Reshaping a nanobody against a Streptomyces HEPN domain protein

The target, a SAV-6107-like HEPN domain-containing protein from Streptomyces, or possibly one domain of it: MITTQSHRRLNRAQIRTDLCKAVDAYVLIPPIHETARLIARLTRHLTGLIRLTERQAAACAPESVDRWMRLASLERARVALGKRPEPDAEGAADHALTLYWALFELIDYLRDPT

The starting binder, a nanobody of 123 residues: EVQLVESGGGLVQPGGSLTLSCAASGFISSESASAWYRQAPGKKRELVAYIAFNGYTNYMDSVKGRFTISRDNAKNSVYLQMNSLRAEDTAVYYCAKITMPRPWDGGKRYTYWGQGTLVTVSS

Predicted complex (target, then binder):
Amino acid sequence: MITTQSHRRLNRAQIRTDLCKAVDAYVLIPPIHETARLIARLTRHLTGLIRLTERQAAACAPESVDRWMRLASLERARVALGKRPEPDAEGAADHALTLYWALFELIDYLRDPT
Amino acid sequence: EVQLVESGGGLVQPGGSLTLSCAASGFISSESASAWYRQAPGKKRELVAYIAFNGYTNYMDSVKGRFTISRDNAKNSVYLQMNSLRAEDTAVYYCAKITMPRPWDGGKRYTYWGQGTLVTVSS
Repeated sequence: MITTQSHRRLNRAQIRTDLCKAVDAYVLIPPIHETARLIARLTRHLTGLIRLTERQAAACAPESVDRWMRLASLERARVALGKRPEPDAEGAADHALTLYWALFELIDYLRDPT
Repeated sequence: EVQLVESGGGLVQPGGSLTLSCAASGFISSESASAWYRQAPGKKRELVAYIAFNGYTNYMDSVKGRFTISRDNAKNSVYLQMNSLRAEDTAVYYCAKITMPRPWDGGKRYTYWGQGTLVTVSS
């Protein structure tokens, strides 16, 4: 029987694949429409990881290092989401990297739920 | 000061092999991509292969299966193994390091370049 853990592993695999594609976009600077589709997926992944990380932070003991670390990572992730890239291929490539770093930081919290 | 020094270029017959090396000195963030580019006379410089800090690699289509990028972090070095060389592989090959700045640190894309090493595949 498929469990929540099996669903999360499939989700992690897709996030890891799109993280690799974000590095490709940053290095190769492909046409903007290709990168725009990737950005939409990265943004969806990041929104999901933000919700998960918020739940973890709420479950951490007040004033704990684990809570503080998660809140700091969340602030950085929200800044990344709020950025408005230049509307050209290079701006989109740079934004893909911005989202990459936010996802890269939050994806580690999937391995260490509190 | 960051310096990238390529070596290993030369003259080789079609079907032959070469290994290019790139040694880096000075400080570059470990969170970067290392790349090989090439430029043939009268053509634009093109990306050949890269390896990101986390080990992810990618290649241009025409070299897949023939070229392999690798690195040795302890030696701060990156390598390009070139097998089954063809006349169209003739170019000056450049090592590059491409910064991958975090958005909250205020950094921007910057590329450090080596001086290049000539590879000639003589038919």

The site is mostly helical. The binder's CDR2 loop lies against target Asp24 and its neighbours, while CDR3 reaches across target Tyr26 and Trp101. Numbering is sequential along each chain and follows no antibody scheme.

Every structure and binding effect described here is computed, not measured. Each candidate carries one or two swaps in the template, meaning the best binder so far, and is compared with it.

Binder Tyr50, in CDR2, rests against target Val23, Asp24 and Val27 and hydrogen-bonds to both the side chain and backbone of Asp24. Does Y50R make the binder less sticky?

Prediction: Yes, far less sticky. No reliable binding pose emerges. Although arginine could pair with an aspartate, it probably cannot replace the ring's fit against the valines.

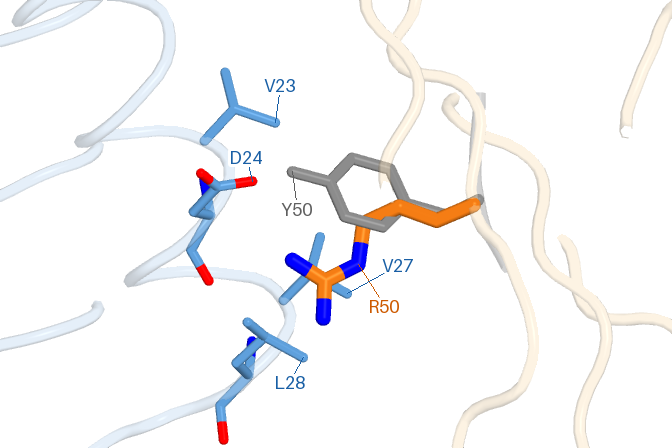
Y50R beside target Val23, Asp24 and Val27, with the old side chain gray, the new one orange and target residues blue. The close-ups each come from a single predicted structure, whose polar contacts are dashed; some don't hold up in repeat predictions, and the text doesn't count them.

Binder Tyr56, in CDR2, touches target Cys20 and hydrogen-bonds to Asp24. If only improved binding earns a place, does Y56N qualify?

Prediction: It doesn't; expected binding falls sharply. The binder sits differently, and Asn56 has no stable contact. Asparagine may be too short to reach the aspartate.

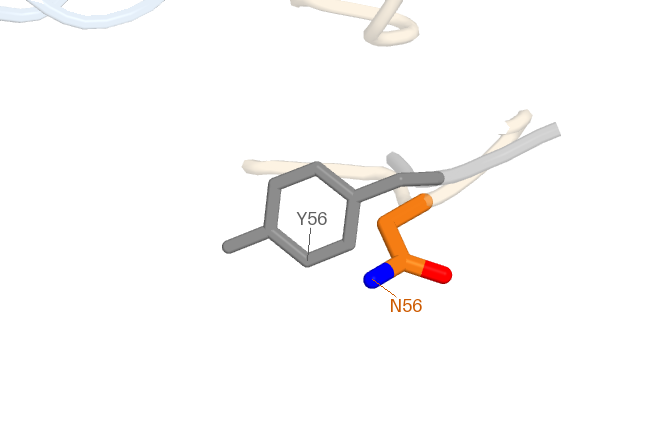
Y56N, with no target residue near enough to be drawn.

Binder Ala52, in CDR2, grazes target Val23. Binder Arg109, in CDR3, forms salt bridges with target Glu90 and Asp94, lies against Tyr26 and Ile29, and hydrogen-bonds to the Tyr26 backbone. What does A52L/R109M do to target engagement?

Prediction: Probably much weaker engagement. No dependable pose is found. Losing the positive charge beside two acids is a plausible cause, though the swaps are not separated.

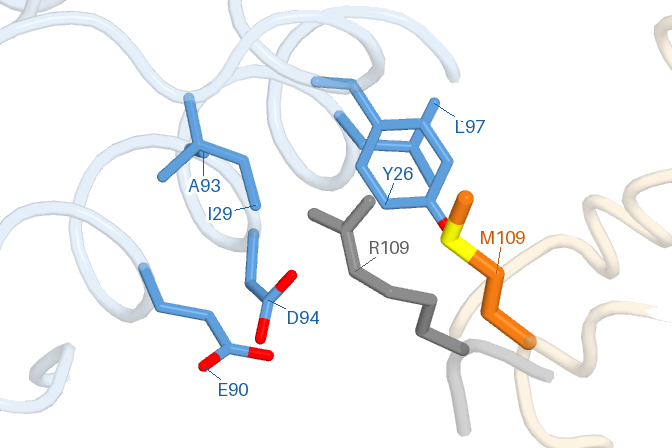
R109M among target Tyr26, Ile29, Glu90 and Asp94.

Binder Pro101, in CDR3, hydrogen-bonds through its backbone to target Trp101. How does binding fare with P101I?

Prediction: Severely impaired binding. Ile101 only brushes target Leu97 and Trp101. Proline's rigid ring may hold the loop in the shape that the hydrogen bond needs.

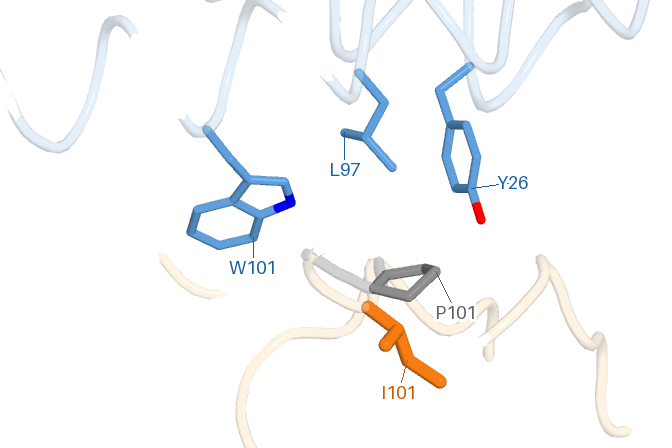
P101I with target Tyr26, Leu97 and Trp101.

Binder Ala52 only just reaches target Val23. Is the binder less sticky with A52Y?

Prediction: No, about equally sticky, so the template stays. Tyr52 lies against target Val23 and Tyr100. There appears to be room for a ring, but the contacts do not explain why the added packing brings no gain.

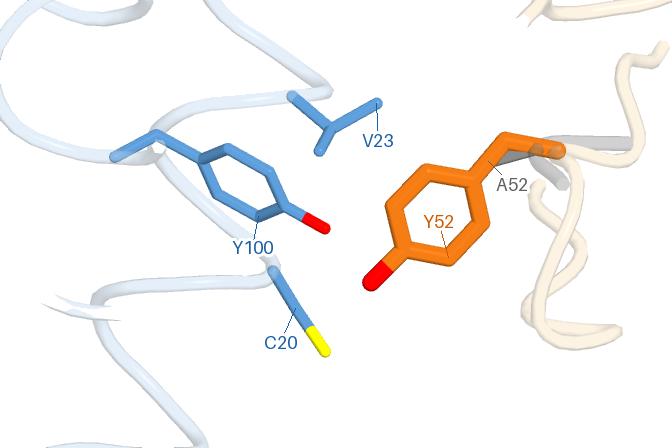
A52Y with target Cys20, Val23 and Tyr100.

Binder Ala52 skims target Val23, while binder Pro103, in CDR3, touches target Lys83, Thr98 and Trp101 and makes a backbone hydrogen bond to Lys83. Does A52N/P103Y qualify as an improvement?

Prediction: It qualifies; computed binding goes up, and this becomes the template. Asn52 settles against target Val23. Tyr103 keeps the proline's packing partners, adds target Arg76, Ala80 and Ala102, and hydrogen-bonds to the Arg76 backbone instead of Lys83. Binder Ile98 also gains contact with target Val27. Fuller coverage of the helices probably helps, but this candidate alone cannot divide the credit.

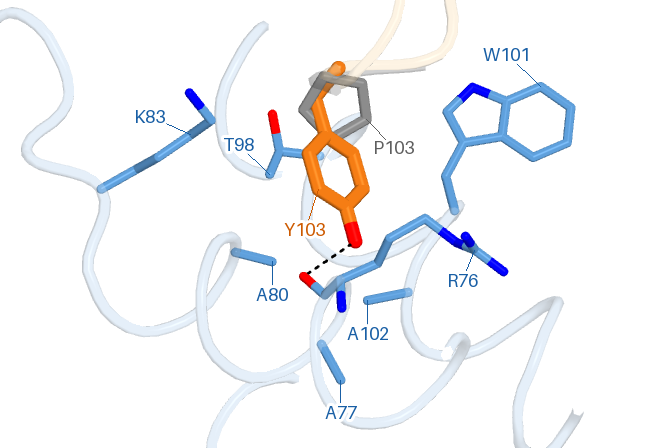
P103Y among target Arg76, Ala80, Lys83, Thr98, Trp101 and Ala102.

Binder Asn52 now touches target Val23, and binder Tyr103 spans the patch between target Arg76 and Trp101. What follows for engagement from N52F/Y103F?

Prediction: Probably little change, and the template is kept. Phe103 retains the packing without the hydrogen bond. Phe52 touches target Val23 and Tyr100, while binder Phe53 loses Tyr100. The ring at 103 may matter more than its hydroxyl, unless the two swaps offset each other.

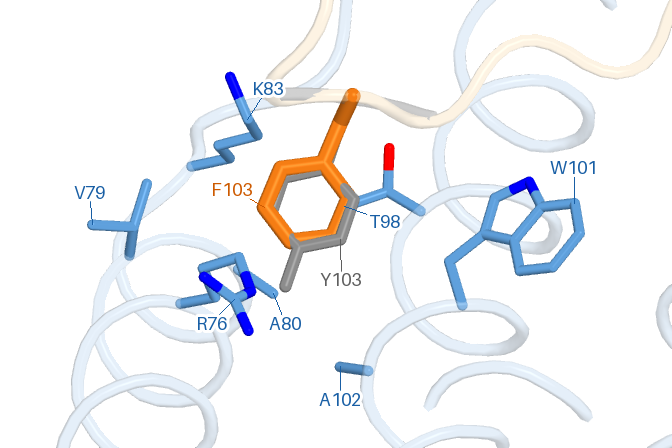
Y103F with target Arg76, Val79, Ala80, Lys83 and Trp101.

Binder Trp104, in CDR3, leans on target Arg76. What is the binding outcome of W104E?

Prediction: Greatly impaired binding. The candidate has no convincing pose. Glutamate might seem a match for arginine, but it removes a broad ring and may be repelled by nearby target Glu105.

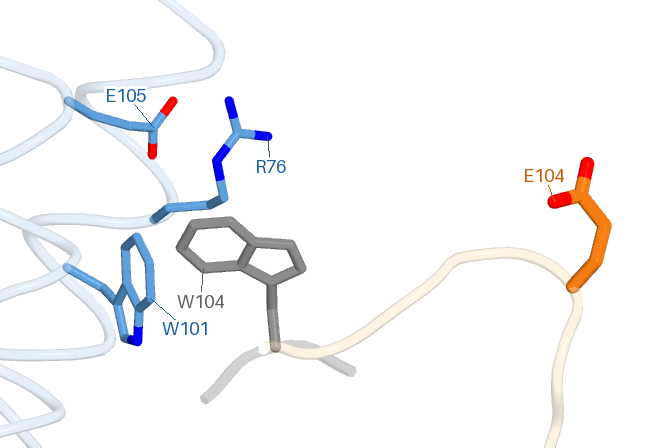
W104E with target Arg76, Trp101 and Glu105.

In CDR3, binder Ile98 sits against target Tyr26 and Val27, and binder Trp104 against target Arg76. Does I98Y/W104Y cost the binder stickiness?

Prediction: Yes, a great deal. In a different pose, Tyr98 meets target Val23, Tyr26 and Val27, and Tyr104 scarcely reaches target Asp108. Extra bulk at 98 may displace the binder, though this pair cannot show which swap is responsible.

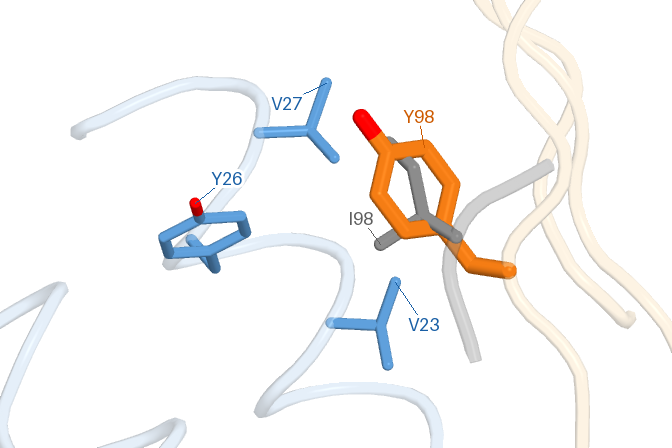
I98Y with target Val23, Tyr26 and Val27.

Binder Phe53, in CDR2, nestles among target Tyr100, Trp101 and Phe104. On a budget that covers only improvements, does F53V make the cut?

Prediction: It doesn't; modelled binding goes down. Val53 keeps only target Tyr100, and a new hydrogen bond from binder Asn54 to that tyrosine does not compensate. Valine is probably too small to span the aromatic cluster.

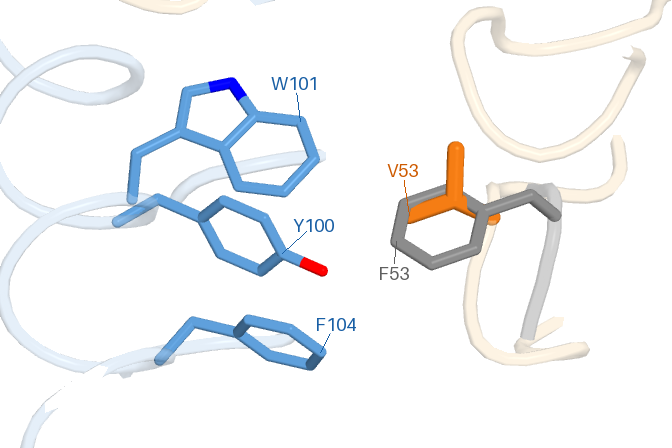
F53V with target Tyr100, Trp101 and Phe104.

Binder Tyr50 and Tyr56 both hydrogen-bond to target Asp24, and between them cover target Cys20, Val23 and Val27. How does Y50F/Y56M affect engagement?

Prediction: Probably far weaker engagement. The pose shifts, leaving Phe50 on target Val23 and Met56 just brushing target Arg16. Binder Glu31, Asn52 and Phe53 lose contacts too. Neither new side chain has a hydroxyl, which suggests that the bonds to the aspartate help anchor CDR2.

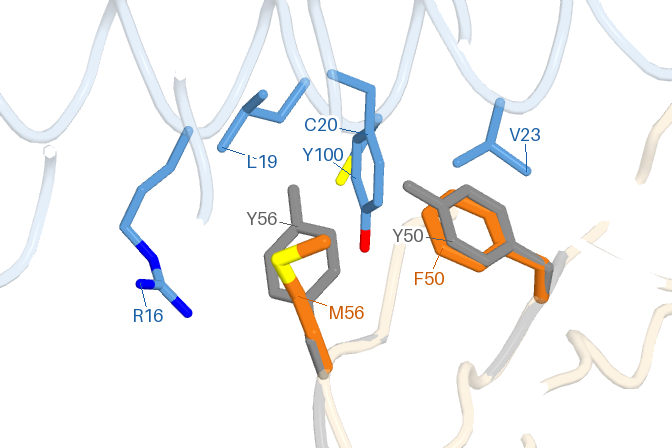
Y50F/Y56M with target Arg16, Leu19, Cys20, Val23 and Tyr100.

Binder Trp104 rests on target Arg76. How does binding respond to W104Y alone?

Prediction: Improved binding, and the swap joins the template. Tyr104 still rests on target Arg76, and binder Tyr103 gains target Val79. The smaller ring may let its neighbour settle more closely. This also points to I98Y as the harmful part of the earlier pair.

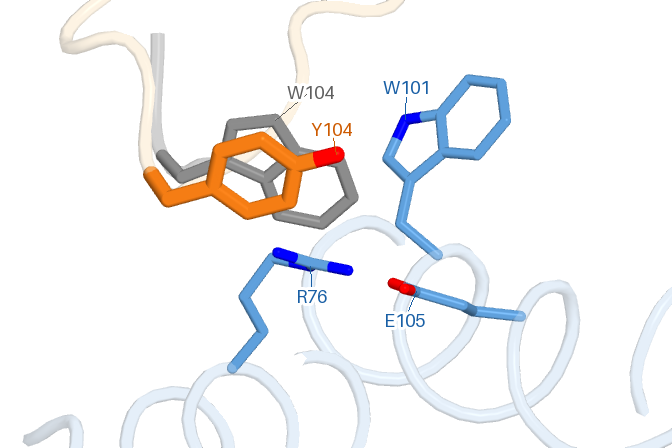
W104Y with target Arg76, Trp101 and Glu105.

Binder Arg109 pairs with target Glu90 and Asp94 and touches Tyr26 and Ile29. Is the R109Y candidate less sticky?

Prediction: Yes, much less sticky. No trustworthy pose remains. Tyrosine offers bulk and a hydroxyl but cannot form salt bridges, so the charge is probably what this acidic patch needs.

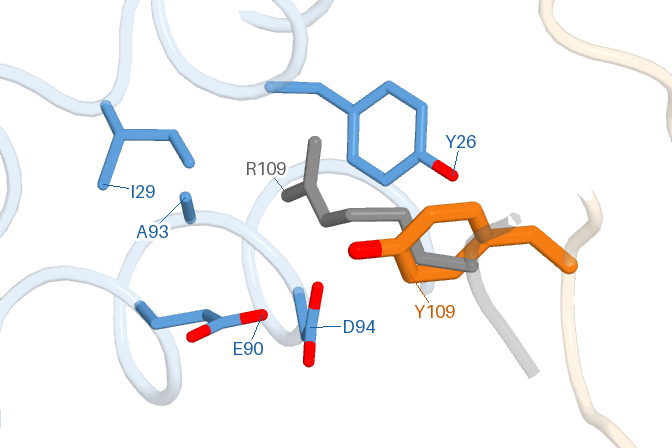
R109Y among target Tyr26, Ile29, Glu90 and Asp94.

Binder Tyr56 contacts target Cys20 and Asp24, and binder Arg109 bridges target Glu90 and Asp94. Does Y56R/R109L count as a gain?

Prediction: It doesn't; expected binding drops steeply. The binder adopts another pose, with Arg56 lacking a steady partner and Leu109 against target Val23, Tyr100 and Trp101. Removing two polar anchors together probably undoes the original arrangement.

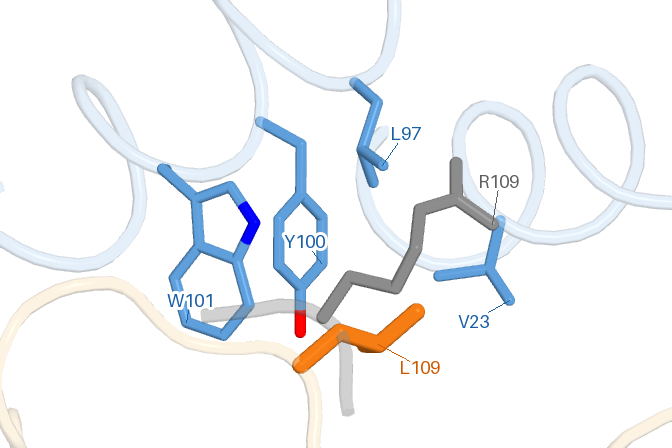
R109L with target Val23, Leu97, Tyr100 and Trp101.

Binder Asn52 lies against target Val23. What happens to engagement when N52A restores the starting residue?

Prediction: Probably weaker engagement. Ala52 hardly reaches the valine, although binder Met100 now touches it. Binder Leu47 loses target Val27, and binder Tyr103 loses target Val79. Asparagine thus seems to contribute in its own right, perhaps through its polar group or its fit, since bulk alone brings no gain in A52Y.

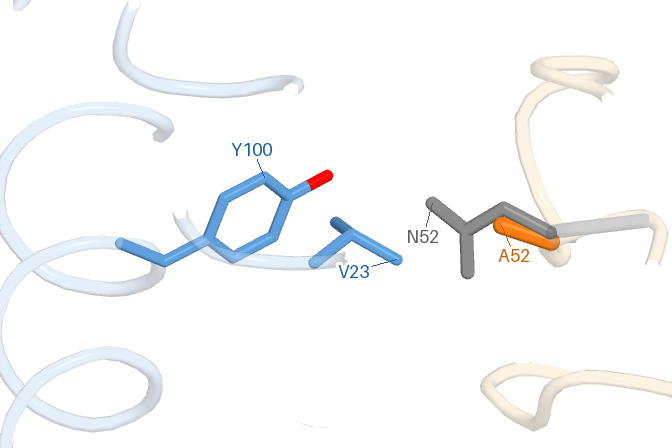
N52A with target Val23 and Tyr100.

Binder Ala33, in CDR1, makes glancing contact with target Val27. What is the effect of A33V on binding?

Prediction: Improved binding, making this the template. Val33 packs against target Val27, probably filling a small hydrophobic gap. Binder Tyr56 gains target Val23 and binder Met100 gains target Tyr100, while binder Tyr50 gives up target Val23 and its bond to the Asp24 backbone.

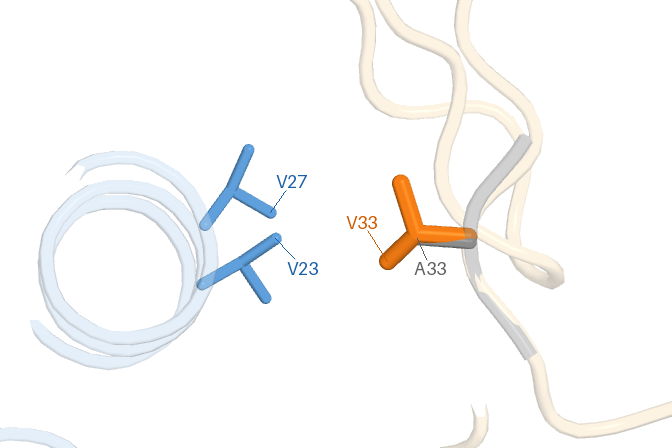
A33V with target Val23 and Val27.

Binder Tyr50 still hydrogen-bonds to target Asp24 and touches Val27, and binder Arg102, in CDR3, lies on target Trp101. What does Y50D/R102P mean for engagement?

Prediction: Probably much weaker engagement. No pose can be assigned with confidence. Asp50 would face a like charge on target Asp24, and proline could distort CDR3, so either swap might be responsible.

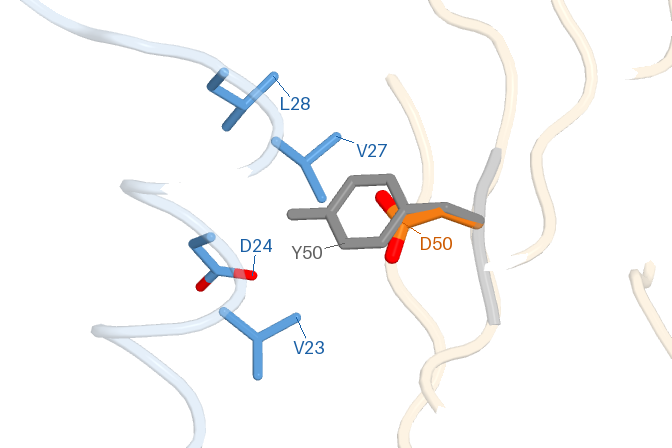
Y50D with target Val23, Asp24, Val27 and Leu28.

Binder Phe53 contacts target Tyr100, Trp101 and Phe104. How does binding turn out with F53I?

Prediction: Impaired binding. Ile53 only skims target Tyr100 and Trp101. Binder Asn52 loses a hydrogen bond to target Tyr100, and both it and binder Tyr56 lose target Val23, though binder Pro101 gains target Leu97. As with valine, a branched aliphatic side chain seems a poor substitute for a flat ring.

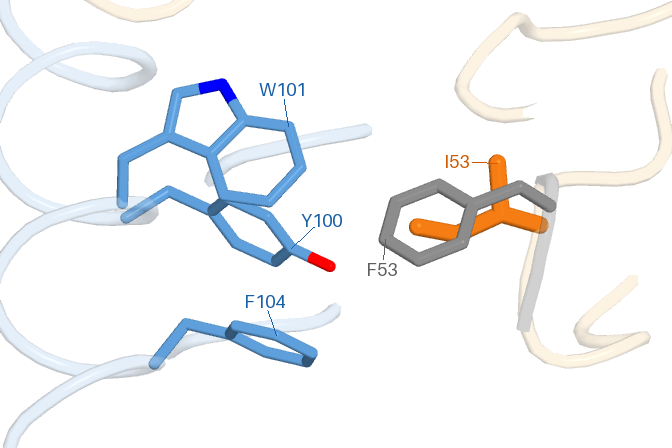
F53I with target Tyr100, Trp101 and Phe104.

The best design overall carries A33V/A52N/P103Y/W104Y and is predicted to bind far better than the start, with a confidently modelled interface. Its sequence: EVQLVESGGGLVQPGGSLTLSCAASGFISSESVSAWYRQAPGKKRELVAYINFNGYTNYMDSVKGRFTISRDNAKNSVYLQMNSLRAEDTAVYYCAKITMPRYYDGGKRYTYWGQGTLVTVSS

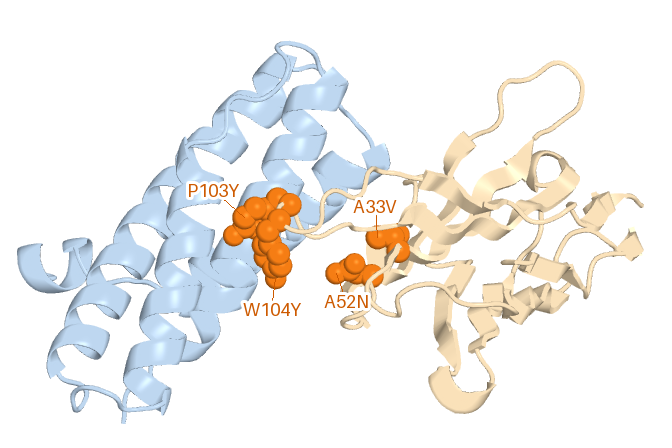
The whole final complex, with the target pale blue, the binder pale orange and the side chains that differ from the start as orange spheres.

The predictions favor a binder with two polar anchors. Binder Tyr50, Tyr56 and Asn58 hydrogen-bond to target Asp24, and binder Arg109 supplies a positive charge for target Glu90 and Asp94. Every candidate that replaces either tyrosine or the arginine fares far worse.

Around these anchors, the predictions favor close packing. That means phenylalanine at binder position 53 for the target's aromatic cluster, valine at 33 for target Val27, and asparagine at 52 for target Val23 and Tyr100. In CDR3, it means keeping Pro101, whose backbone joins that of Met100 in bonding to target Trp101, with tyrosine at 104 against target Arg76. An aromatic ring at binder position 103 also appears to suit the site, though it is never tested alone.

The swaps to avoid, on these predictions, are those that strip an anchor, trade the ring at 53 for a branched side chain, or put an acid near target Asp24 or Glu105. A bulky ring at binder position 98 is probably unwelcome too.